# A nanobody against the DUF7748 domain of Physcomitrium patens

The binder covers a surface made mostly of strands, with loops at its margins, where polar and charged side chains mix with hydrophobic ones. The target is a DUF7748 domain-containing protein from the moss Physcomitrium patens, and the binder is a 120-residue nanobody. All structures and binding effects here are computed, not observed.

Target sequence: MVTTIIHNTTDDEFSVNGGNAGIYRHITNLAAGMECEVDHKPSATYRDYVLVIVEDGLKLFISPEHILQFDKISVMKKNEGGYEIKGRDRPPRGLLNTIKGLFRF

Starting binder: QVQLVESGGGLVQAGGSLRLSCAASGSTIRNYDMGWYRQAPGKQREVVATSSSGGIIMYADSVKGRFTISRDNDKNTVDLQMNNLKPEDTADYYCRAVDVSDIERQKPYWGQGTQVTVSS

Co-folded model of the target and the binder:
Amino acid sequence: MVTTIIHNTTDDEFSVNGGNAGIYRHITNLAAGMECEVDHKPSATYRDYVLVIVEDGLKLFISPEHILQFDKISVMKKNEGGYEIKGRDRPPRGLLNTIKGLFRF
Amino acid sequence: QVQLVESGGGLVQAGGSLRLSCAASGSTIRNYDMGWYRQAPGKQREVVATSSSGGIIMYADSVKGRFTISRDNDKNTVDLQMNNLKPEDTADYYCRAVDVSDIERQKPYWGQGTQVTVSS
């Protein structure tokens, strides 16, 4: 299972909806400052998300590339209005293997 | 449409417990995201706990370990068990339901609120 954290750093509430082949289903609403974990199978490489601001319907898309690249995605409000995401890179698998190789004699 | 009626508020001493109940009518809450919110005098309304229609439960950091939200789709109720109450928990507590069947037109419904006062 691959886990991604979605963190709402804004003062707005949004709905987290999971996509598979363009069809979205509701997962949870995420109030200001809260975070949730979403899990998916490694074979679900087409998983994306749409975040919908509950009161006004604005949408922010989280792409499959974001999900594969980041273990945490933070939603941030831009100074001029609107929203953006900031991702935290997953630990490199090669780095973990290198560390294990150094300690396996 | 769903109507929400909160009950169980009152006056309690610090360290005490209180159980709030939210009774829903007009619709089943099965497809609703349910939550408890609170508003202290002079403050913005804030989330306390949520129970998504899909079974995800979340708490505000300030209440984790002390409060428990529970949903009963058969009784059409959402309860908030509040333990180890502190004076800063004093607020009007509101039940909220969000119809999530249409992700583009989610509509929130609010109860009228129930007052909780925690004396020191």

Numbering runs sequentially along each chain, with no antibody scheme. Each variant is built on and compared with the reference, the best design so far, which is initially the starting binder.

## The loops around target H26

The short version for D33A: likely worse binding. In the reference, D33 of CDR1 lies against target H26 and hydrogen-bonds both to it and to the backbone of target N29. Alanine cannot make side-chain hydrogen bonds, and the variant has no reliable docked arrangement. The carboxylate probably helps position the binder.

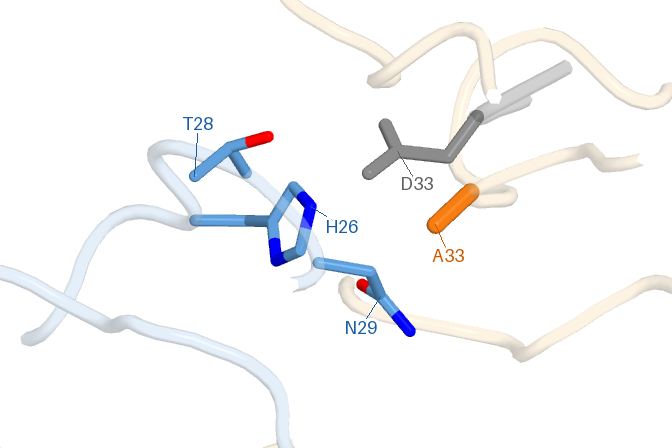
D33A beside target H26, T28 and N29, with the old side chain gray, the new one orange and target residues blue. Only one of the repeated predictions is pictured each time, with dashes for its possible hydrogen bonds; only those that persist from model to model count as bonds in the text.

The V100T variant shows no predicted gain or loss, so the reference stands. Both valine and threonine rest against target H26 from this CDR3 position. They are nearly the same size and branch at the beta carbon, which suggests that shape matters more here than polarity.

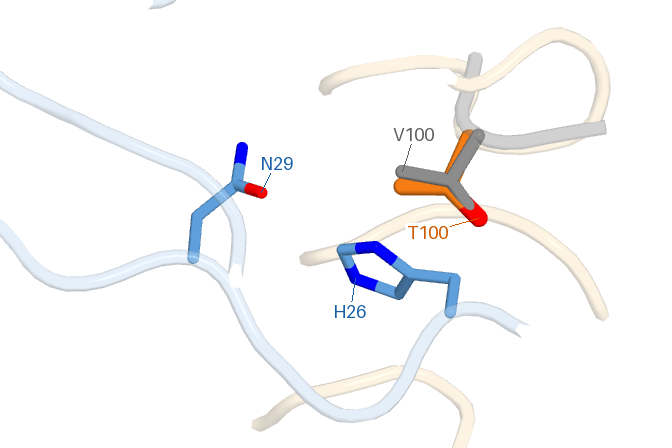
V100T with target H26 and N29.

## CDR2 and CDR3 across the strands

Introduce M58V and what you get is a predicted decline in binding. M58 of CDR2 lies across target T28 and L30, while the valine variant does not settle into a dependable complex. Valine is also hydrophobic, but it is short and branches close to the backbone, so it may not reach this patch.

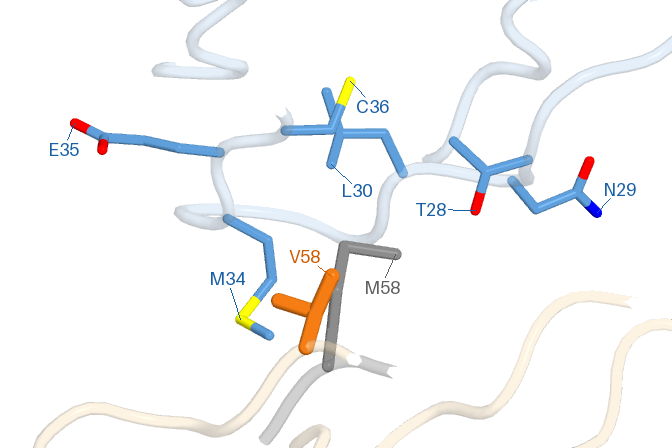
M58V near target T28, L30 and M34.

Computationally, the binder carrying S52R compares unfavorably with the reference. Binder S52, in CDR2, hydrogen-bonds to the backbone of target I27 and sits against T28. With arginine, the placement of the binder becomes uncertain. A long, charged side chain probably cannot fit where serine approaches the target so closely.

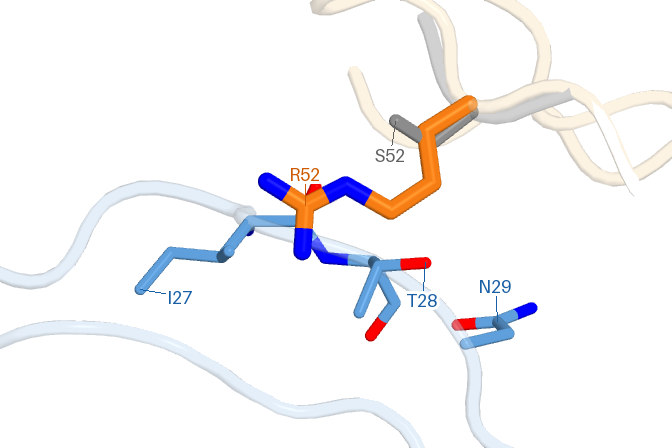
S52R, laid onto the earlier design's pose, near target I27, T28 and N29.

Edited by Q106G, this binder is expected to hold the target less strongly. Q106 of CDR3 hydrogen-bonds to target S15, and no trustworthy pose emerges with glycine. Removing the side chain may both cost contact and make the loop more flexible.

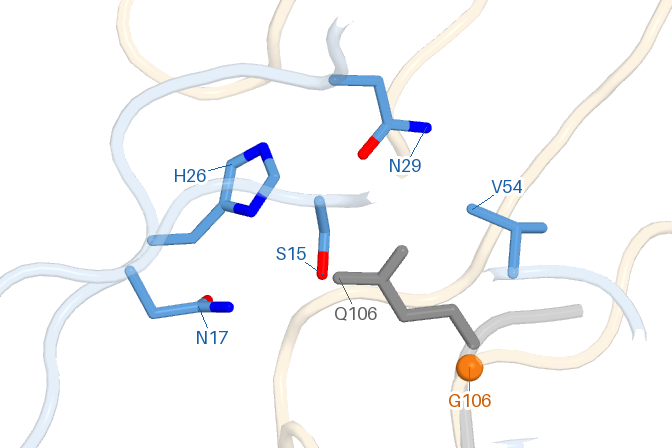
Q106G near target S15, N17 and V54.

The short version for I57T: likely no change. Neither residue makes a lasting contact with the target from this CDR2 position, which plausibly explains why a more polar side chain makes no difference. The reference keeps isoleucine.

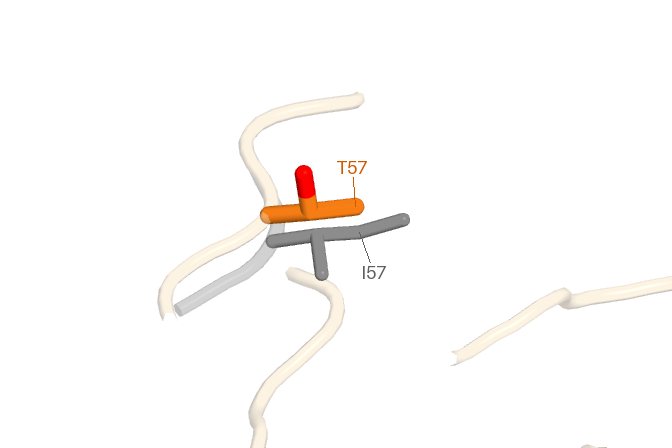
Close-up of I57T, with no target residue near enough to be drawn.

The Y59W variant is dropped, with weaker predicted binding. Binder Y59 only grazes target M34, yet tryptophan leaves the complex poorly defined. So light a contact does not explain the loss, though the larger ring might disturb the binder's own CDR2.

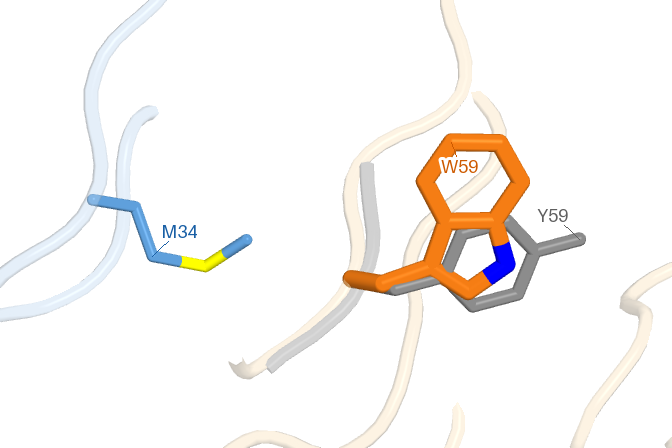
Y59W, laid onto the earlier design's pose, near target M34.

Introduce S52G and predicted binding declines. Glycine lacks the side chain that meets target T28 and the hydroxyl that can bond to the I27 backbone, and the variant finds no convincing pose. Being small is apparently not enough at this position.

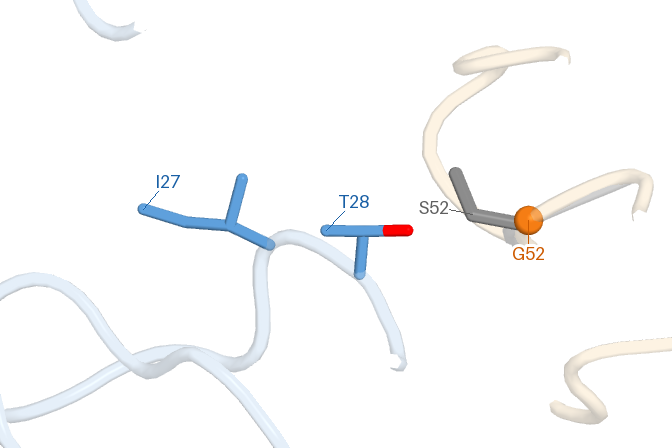
S52G beside target I27 and T28.

In the calculations, the binder carrying S52T fares worse than the reference. Threonine retains a hydroxyl, but the serine's contacts with target I27 and T28 give way to an uncertain docking. The extra methyl group may crowd the site or turn the hydroxyl away from the backbone.

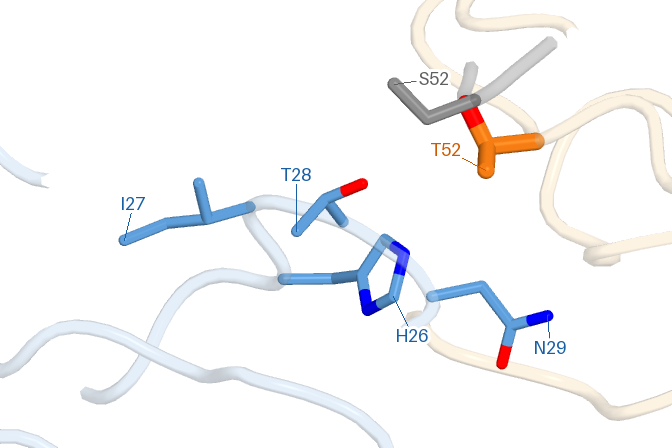
S52T near target I27, T28 and N29.

If this binder takes M58H, it is predicted to bind less strongly. A rigid, polar ring replaces the flexible chain that covers target T28 and L30, and the binder has no well-supported position. Together with valine, this suggests a need for both reach and hydrophobic character.

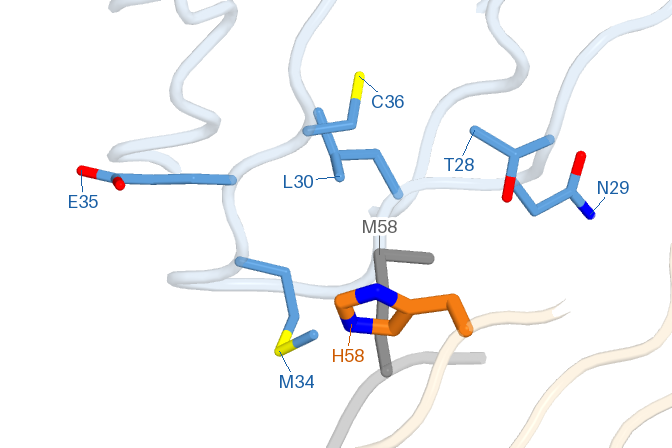
M58H near target T28, L30 and M34.

The short version for V98I: likely better binding. V98 of CDR3 only brushes target N29, whereas the longer isoleucine reaches target V54, a suitable hydrophobic partner. Binder Q106 gains a backbone-to-backbone hydrogen bond with target E55, and binder P108 settles against that same residue. Binder D33 shifts its packing from target H26 to N29, and binder E104 loses its packing against target K59. The benefit probably comes from seating CDR3 on the V54–E55 loop. This variant becomes the reference.

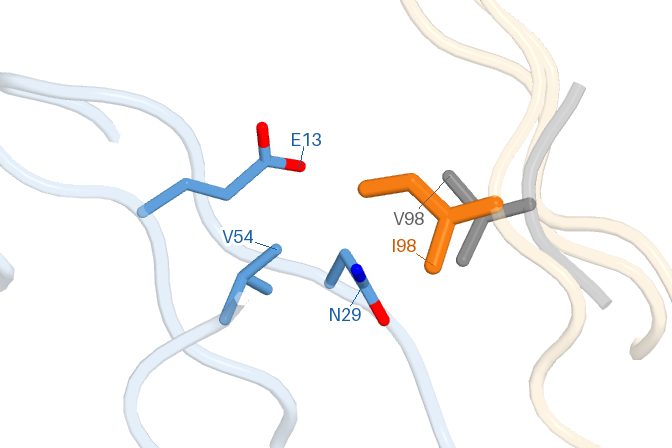
V98I with target E13, N29 and V54.

The S53R variant is set aside, as it is predicted to bind worse. Binder S53, in CDR2, makes only glancing contact with target H26, and with arginine the docking is unreliable. Added bulk, or positive charge near target R25, could be responsible, but the contacts do not settle it.

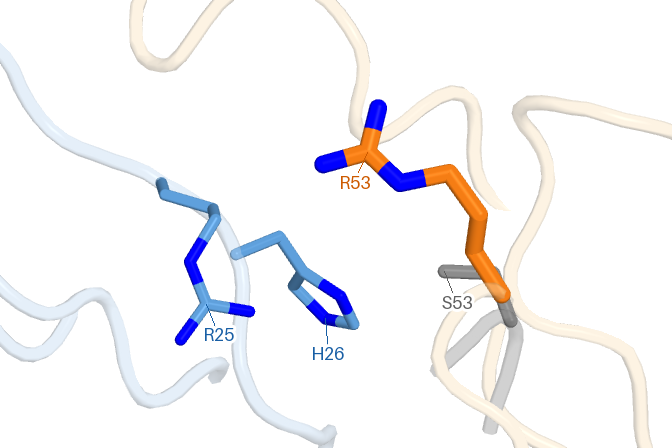
S53R near target R25 and H26.

Introduce I103W and the result is a predicted improvement in binding. In the reference, I103 of CDR3 touches target N17, Y24 and V52. Tryptophan keeps these partners and extends to target V50 and K59. Its broad ring seems well suited to a patch of aromatic and aliphatic surface that isoleucine only partly covers. Binder D33 and E104 regain their packing on target H26 and K59, respectively. Binder Q106 moves its hydrogen bond from target S15 to H26, while binder I56 loses contact with target I27. The new reference carries V98I and I103W.

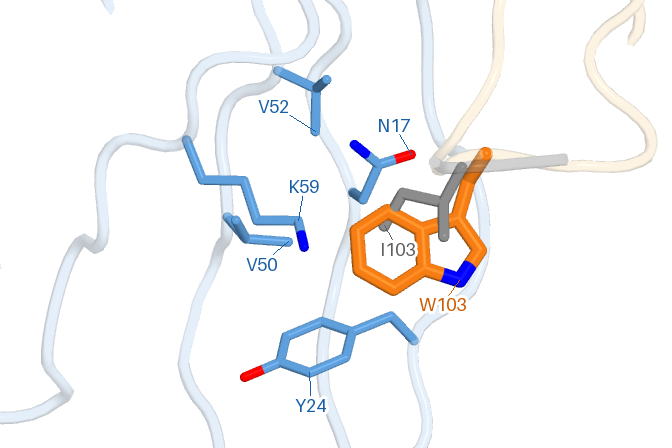
I103W among target N17, Y24, V50, V52 and K59.

## Contacts along target H26 to L30

Computationally, the binder carrying S52Y falls far below the reference. Serine here still sits against target T28, and with tyrosine no credible complex forms in the model. The ring is probably much too large. With arginine, glycine and threonine also disfavored, the site seems closely matched to serine.

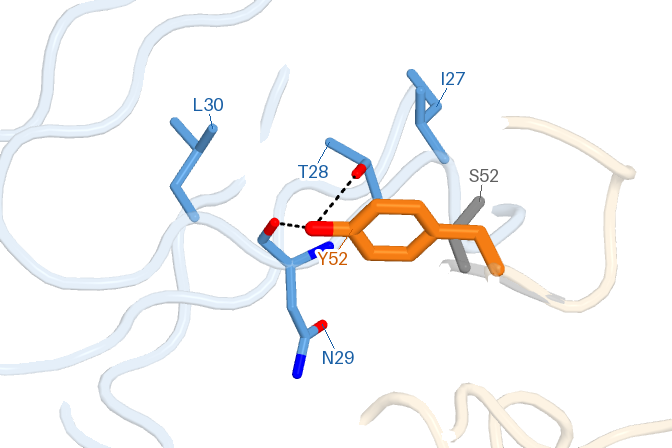
S52Y near target I27, T28, N29 and L30.

With V100L, this binder is expected to bind far less strongly. Valine rests on target H26, but the leucine variant has no dependable pose. Leucine is longer and branches farther out. Since threonine is tolerated in the starting binder, the likely preference is for a compact, beta-branched shape.

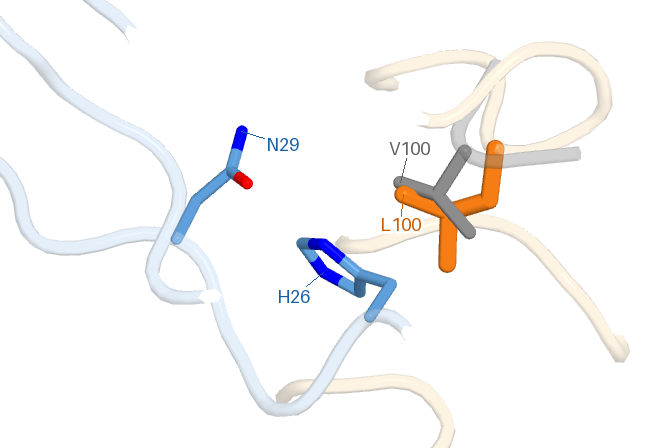
V100L beside target H26 and N29.

The short version for G54A with M58L: likely better binding. Binder G54 has no persistent contact, while alanine's methyl group meets target I27. M58, which by now lies on target L30 and M34, becomes a leucine that lightly skims T28, N29, L30, M34 and E35. Binder S52 recovers its hydrogen bond to the target I27 backbone, and binder I56 returns to I27.

There are apparent costs too. Binder D33 loses its hydrogen bond and packing with target H26 and comes close to the like-charged target E13, and binder E104 again loses its packing on target K59. A closer fit of CDR2 around I27 may outweigh these, but neither edit is tested alone, so neither can take the credit. Both enter the reference.

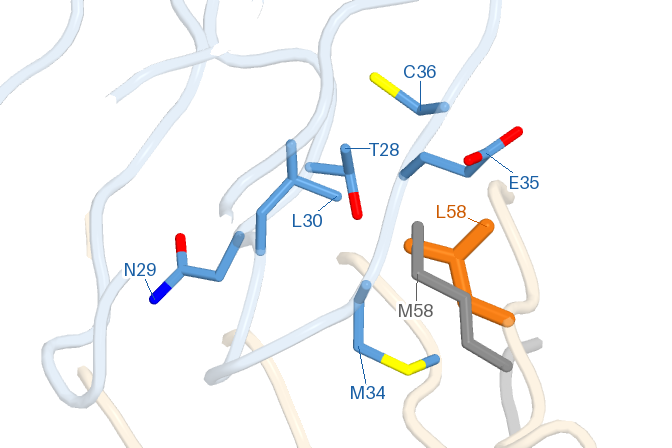
M58L near target T28, N29, L30, M34 and E35.

## The V54–E55 loop and the CDR1 contact

The Q106L variant is a keeper, predicted to bind the target better. In the current reference, Q106 hydrogen-bonds to target S15 and, through its backbone, to E55. Leucine gives up the S15 bond, keeps the backbone one and nestles against target V52 and V54. Covering these valines appears to be worth more than the polar contact, and glycine could offer neither. Q106L joins the reference.

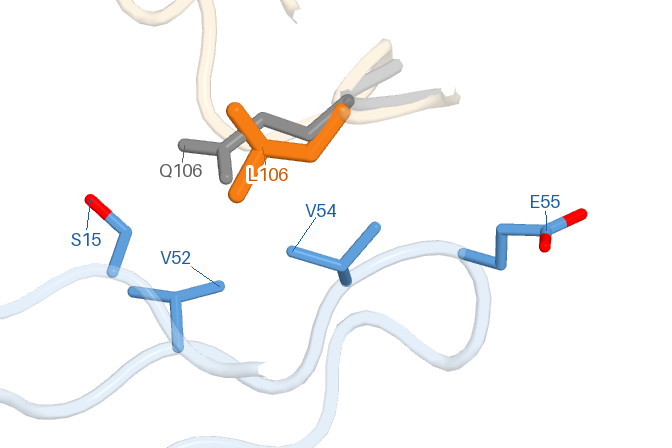
Q106L with target S15, V52, V54 and E55.

Introduce D33Y and what follows is a steep predicted decline in binding. Tyrosine removes the like-charge pairing with target E13, keeps contact with N29 and its backbone hydrogen bond, and adds contact with H26 and T28. Binder L58 also gains firmer contact with target M34. However, binder Y37 loses its hydrogen bond to target E13, A54 leaves target I27, and I98 leaves target V54. The ring probably gains its local contacts by displacing the rest of the interface.

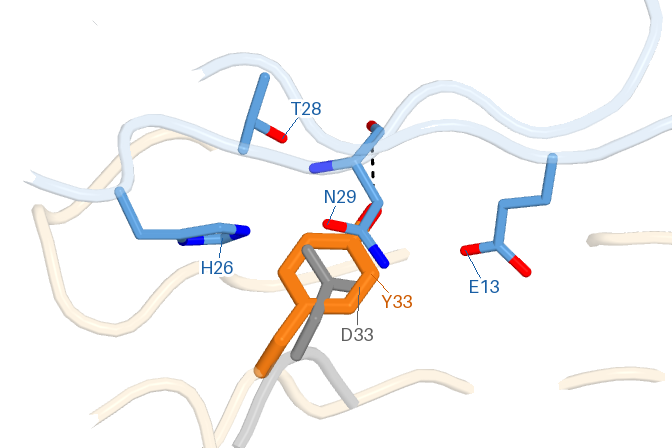
D33Y with target E13, H26, T28 and N29.

By computation, the binder carrying P108L compares poorly with the reference. P108 of CDR3 rests on target E55, while leucine contacts target V54 instead. Binder D33 regains its hydrogen bond and packing with target H26 and moves away from E13, and binder L58 presses on target M34. But binder L106 loses its backbone bond to target E55, and W103 loses a hydrogen bond to target N17. Proline's rigidity may hold CDR3 in the shape these bonds need, and the reference retains it.

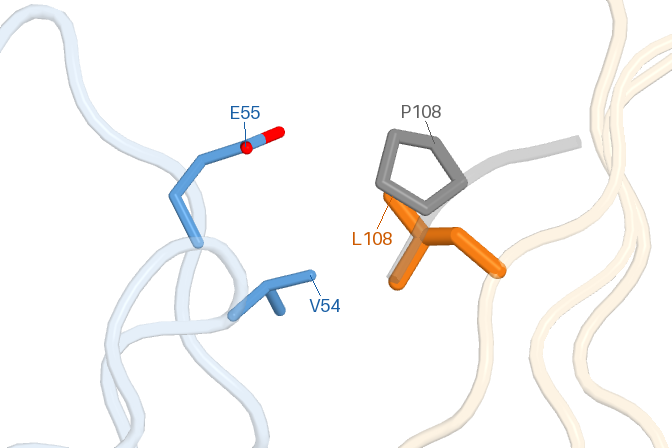
P108L beside target V54 and E55.

## The whole interface

The best design carries G54A, M58L, V98I, I103W and Q106L. Its modelled interface is confident, and it is predicted to bind far better than the starting binder.

Final binder: QVQLVESGGGLVQAGGSLRLSCAASGSTIRNYDMGWYRQAPGKQREVVATSSSAGIILYADSVKGRFTISRDNDKNTVDLQMNNLKPEDTADYYCRAIDVSDWERLKPYWGQGTQVTVSS

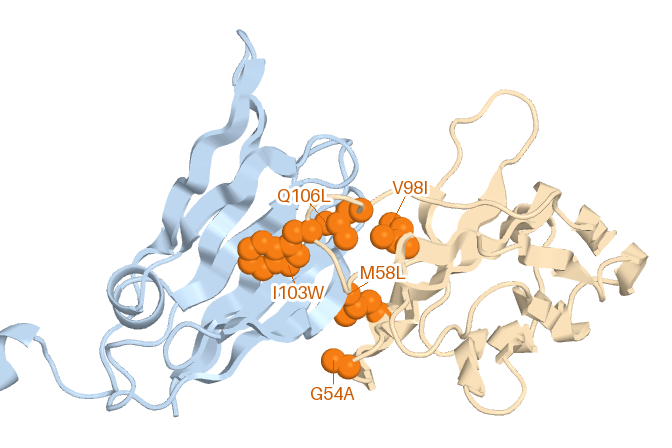
The final complex, with the target pale blue, the binder pale orange and side chains that differ from the start as orange spheres.

The predictions favor hydrophobic coverage from CDR3: a large aromatic at binder 103 over target N17, Y24, V50, V52 and K59, isoleucine at 98 against target V54, and leucine at 106 against target V52 and V54. Proline at 108 appears to support the backbone bond to target E55. Polar contacts accompany this core, although they are not tested by direct edits: binder R96 and E104 form salt bridges with target E13 and K59, and Y37 hydrogen-bonds to E13.

Along target H26 to L30, the predictions favor a close fit with modest side chains. That means aspartate at binder 33, serine at 52, and a compact, beta-branched residue at 100. Alanine at 54 and leucine at 58 are favored as a pair, while 57 tolerates threonine.

They disfavor extra bulk at binder 33, 52, 53, 59 and 100, stripping the side chain at 33, 52 or 106, valine or histidine at 58, and leucine at 108. In these models, added size pays where it reaches hydrophobic target surface while leaving the main contacts in place.